# Designing a minibinder against a cytochrome b5

The target is a cytochrome b5 from Neocallimastigaceae, and the sequence shown may be just one domain of the protein. The site is largely helical, mixing aromatic and aliphatic side chains with charged ones. The binder has 64 residues, in two helices joined by a loop.

Target sequence: MEKQNFNNKTNDTEEKKKLKKKYNNKNHSVISTFFKLLLHGVIFYFSASYLITNTFSWGKKFPNWRRYIPRKELTFTEKELAEYDGTDPSKPIYLSCKGNVYDVTKGAHFYGPGAGYHLFAGRDSSRALATGCLTDEKHWTHDLRGLDENQLSIIDSWDKFWKNNNQYFYVGKLIYDPIDPNTEPPEDCEIAKKAKKRLQENKEFGKDPSLSNLIGSFM

Starting binder: MSKKEKKKEDIKFIEEALKIFEGKLKFLKDNLDEDTDDTEMVELIKNMEKNIKKGKKYLKKLKK

All structures here are computed, and the effect of each edit is inferred from those predictions rather than measured. Each candidate is made from the reference, the best design so far, and compared with it. Edits always refer to binder residues.

## Contacts along both helices

The first candidate combines F13V and N51E. F13, on helix 1, packs against the target's I191, K194, A195 and I215, while N51, on helix 2, rests on target S217. The pair is predicted to destabilize the complex and is dropped. No reliable pose emerges, so the cost cannot be traced to either the smaller side chain or the added charge.

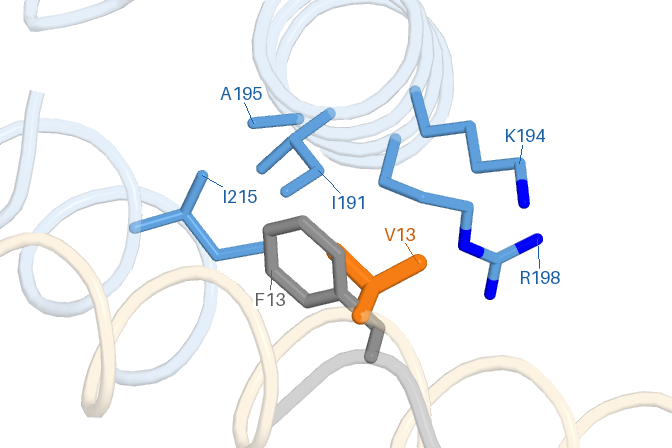
F13V near target I191, K194, A195, R198 and I215, with the old side chain in gray, the new one in orange and target residues in blue. These views use one predicted model apiece and draw its polar contacts as dashes; a bond that most other predictions lack is treated as absent in the text.

D10Q and E40K each replace an acid in a salt bridge, D10 with target R198 and E40 with target K160. Together they are predicted to destabilize the complex, and the reference stands. The pose is uncertain, but neutralizing one acid and placing a lysine opposite another lysine could both weaken the electrostatic match.

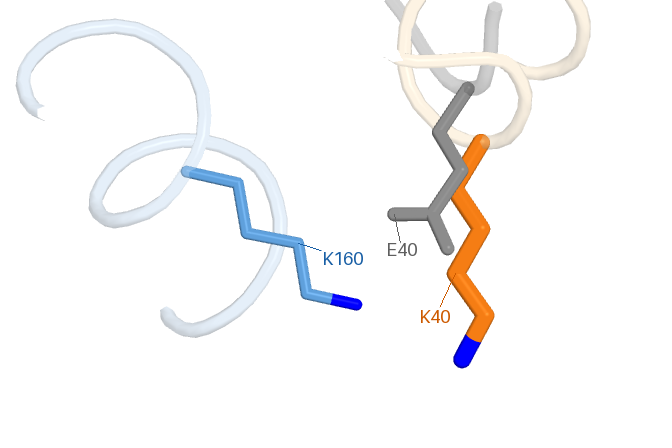
E40K beside target K160.

F21A removes a helix 1 ring that lies against target F218. Predicted stability is about the same, and the edit is not kept. A21 only grazes the target's L214 and S217. Binder F13 and I20 now meet F218, which may compensate for the missing ring.

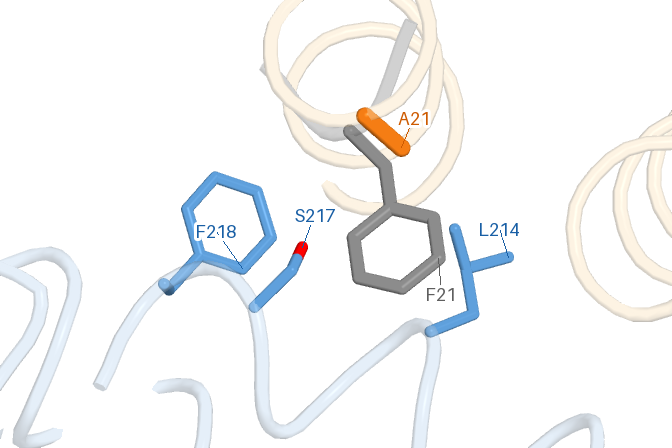
F21A with target L214, S217 and F218.

L32Y enlarges a residue touching target F161, and N51S shortens the one against target S217. This candidate leaves predicted stability essentially unchanged and is set aside. Its pose is unreliable, so it is weak evidence that either edit is tolerated.

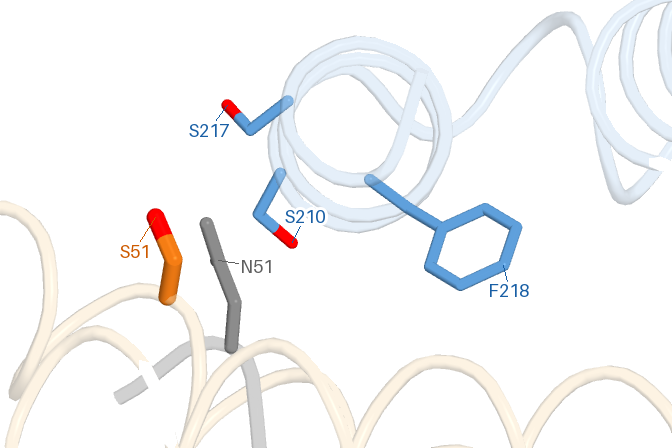
N51S near target S210, S217 and F218.

## The face opposite I191 and F218

A17L and F21Y change two residues a helical turn apart, both in contact with target F218. They are predicted to stabilize the complex, and the candidate becomes the reference. Y21 stays on F218, while L17 touches both F218 and target I191. Binder I14 also picks up target L211. Leucine plausibly fills hydrophobic space that alanine leaves empty, although the two edits are not tested separately.

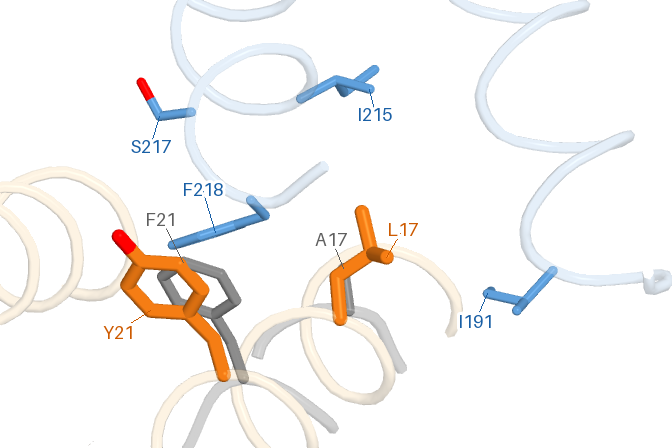
A17L and F21Y among target I191, I215, S217 and F218.

F13Y adds a hydroxyl to a ring that now sits among the target's I191, K194, A195, R198 and I215. This edit alone is predicted to destabilize the complex, so it is discarded. The model finds no dependable pose. One possibility is that the spot cannot accommodate a longer ring with a polar tip.

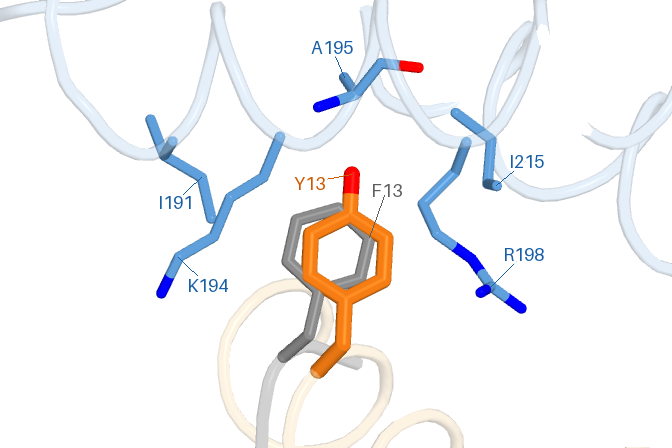
F13Y with target I191, K194, A195, R198 and I215.

D10E lengthens the acid paired with target R198, and L17E puts a charge where leucine meets target I191 and F218. The prediction is a strongly destabilized complex, and neither edit is retained. With no trustworthy pose, the explanation rests on chemistry: burying a carboxylate among nonpolar groups is the likelier problem, though D10E may contribute.

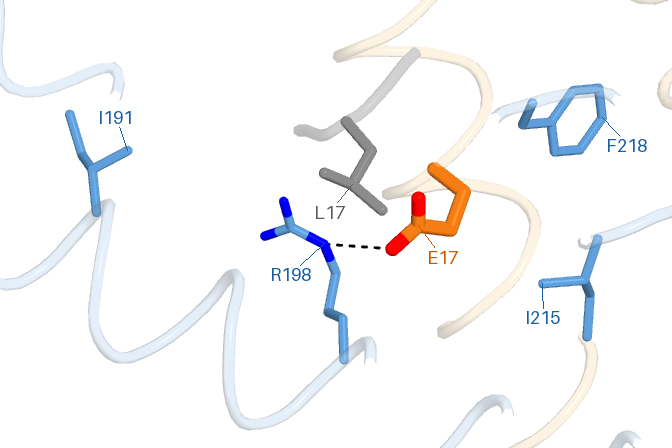
L17E near target I191, R198, I215 and F218.

## The aromatic patch around W158

F13V returns, this time with N31Q. F13 has the same five neighbors, while N31, at the far end of helix 1, touches the target's F110 and F161 and hydrogen-bonds with N165 and Y168. The combination is predicted to stabilize the complex and takes over as the reference. Q31 keeps those contacts, adds packing on Y168 and gains a hydrogen bond to target Y111. V13 retains only K194. Glutamine's extra reach may explain the gain, but neither edit is isolated. Valine at 13 is evidently acceptable in this setting, despite the first candidate's result.

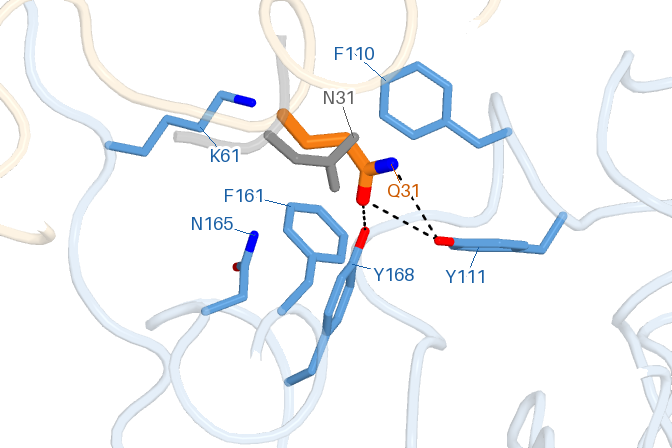
N31Q with target K61, F110, Y111, F161, N165 and Y168.

E16L replaces a residue lying on target I191, and K24M one that only brushes the target's Y117, G132 and F218. These edits are predicted to destabilize the complex and go no further. L16 stays on I191, and M24 settles against target G132 and L134. Meanwhile, binder F27 and L28 lose target F110 and F161, respectively. Those losses may outweigh the new packing, but the contacts give no clear answer.

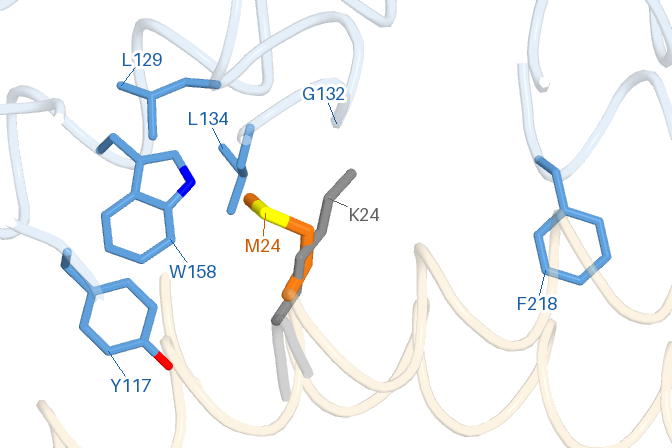
K24M near target Y117, L129, G132, L134, W158 and F218.

K24Y changes the same loosely engaged lysine on its own. It is predicted to stabilize the complex, giving a new reference. Y24 packs against the target's L129 and L134 and hydrogen-bonds to the L129 backbone and to W158. The pose shifts, and binder F27 trades target F110 and Y111 for F120, L129 and L134. Tyrosine seems to suit this pocket because its ring covers the leucines while its hydroxyl finds polar partners.

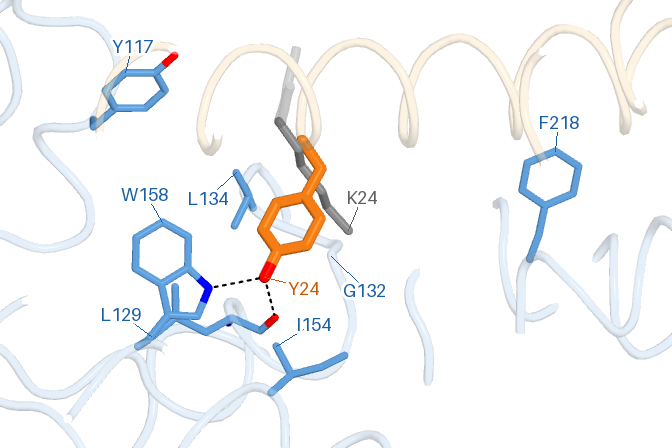
K24Y among target Y117, L129, G132, L134, I154, W158 and F218.

Y24M and Y58F replace that tyrosine and another on helix 2. Y58 hydrogen-bonds to target D208 and lies against S210, L211 and L214. A large destabilization of the complex is predicted, so both tyrosines stay. F58 keeps its packing but loses the hydrogen bond. M24 holds only target L134, and binder F27 loses L129 and L134. Position 24 is the stronger suspect, since the bond to D208 also disappears in the F21A candidate at no apparent cost.

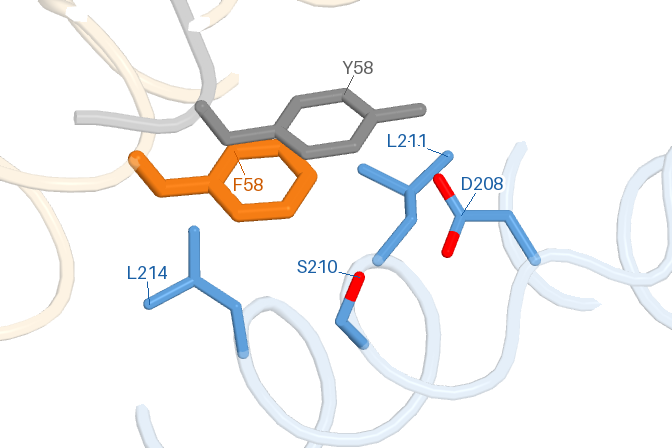
Y58F with target D208, S210, L211 and L214.

## Around the target's C-terminal tail

Y21R and L32Y alter residues that rest on target F218 and F161, respectively. Predicted stability hardly moves, and the reference is unchanged. R21 still packs on F218 and hydrogen-bonds to its backbone, suggesting that a long aliphatic stem can stand in for a ring. Y32 has no consistent contact, but binder M41 now covers F161.

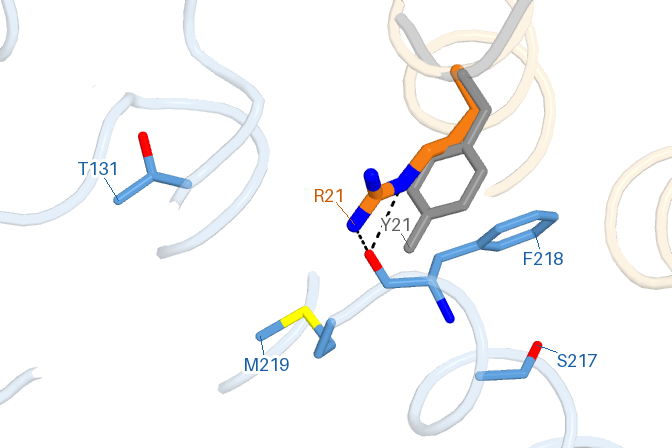
Y21R near target T131, S217, F218 and M219.

M48L edits a helix 2 residue with no persistent target contact. The complex is predicted to be stabilized, and this candidate becomes the reference. L48 packs against the target's last two residues, F218 and M219. Binder Y24 also gains F218 and Y21 hydrogen-bonds to the backbone of target L214, while L17 loses several contacts. The branched, less flexible leucine may give the target's tail a better seat between the binder helices.

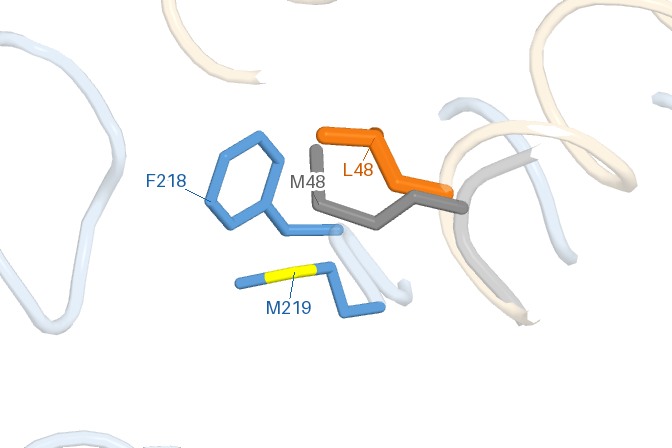
M48L beside target F218 and M219.

## The edge near R198 and F205

D10Y is paired with Y58V. D10 has a salt bridge to target R198, a hydrogen bond to N202 and contact with F205, while Y58 now lies against target F205, D208 and L211. The net predicted effect is about neutral, and neither edit is adopted. Y10 spreads over the target's R198, L199, F205 and L211, whereas V58 keeps only L211. Binder E9 takes over the salt bridge, so gains and losses may cancel.

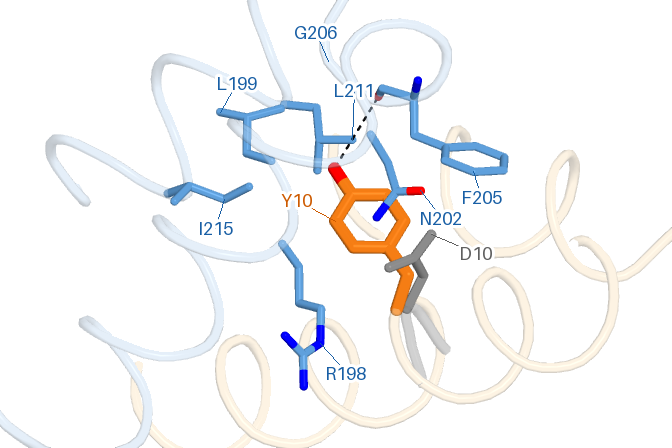
D10Y with target R198, L199, N202, F205, G206, L211 and I215.

K6E reverses a charge near the start of helix 1 that makes only glancing contact with target R198. It is predicted to leave the complex about as stable as before and is not carried forward. E6 merely skims R198 and N202, probably too loosely for the opposite charge to help.

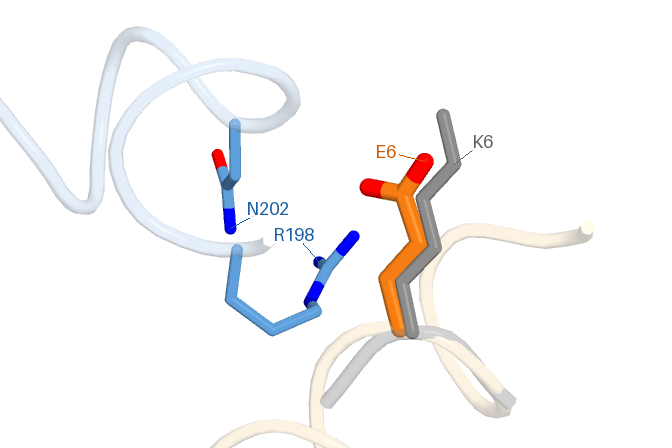
K6E near target R198 and N202.

## What the target wants

The best design is the M48L candidate, which carries F13V, A17L, F21Y, K24Y, N31Q and M48L. Its modelled interface is confident, and its complex is predicted to be far more stable than the starting one.

Final binder: MSKKEKKKEDIKVIEELLKIYEGYLKFLKDQLDEDTDDTEMVELIKNLEKNIKKGKKYLKKLKK

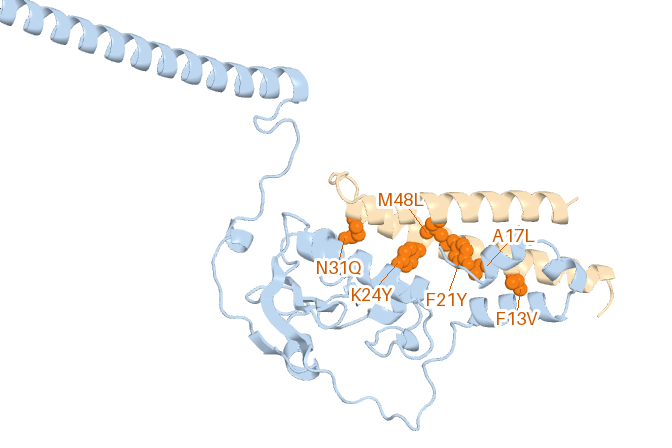
The final complex, with the target in pale blue, the binder in pale orange and side chains that differ from the start as orange spheres.

The predictions favor a long, mostly hydrophobic face on helix 1, supported by helix 2. The clearest preferences come from single edits. Tyrosine at binder position 24 offers both packing and hydrogen bonds near target L129, L134 and W158, and leucine at 48 supports target F218 and M219. Binder F27, never edited, lies in the same aromatic patch as Y24.

Paired edits favor, less certainly, leucine at binder position 17, which ends up against target L214 and I215, and glutamine at 31, which reaches target Y111. Valine is enough at 13, and position 21 tolerates varied side chains. Binder acids at 10 and 40 complement target R198 and K160, although tyrosine at 10 appears workable with valine at 58.

The predictions argue against tyrosine at binder position 13 and, on evidence from pairs, against an acid at 17, methionine at 24, and losing both salt bridges together.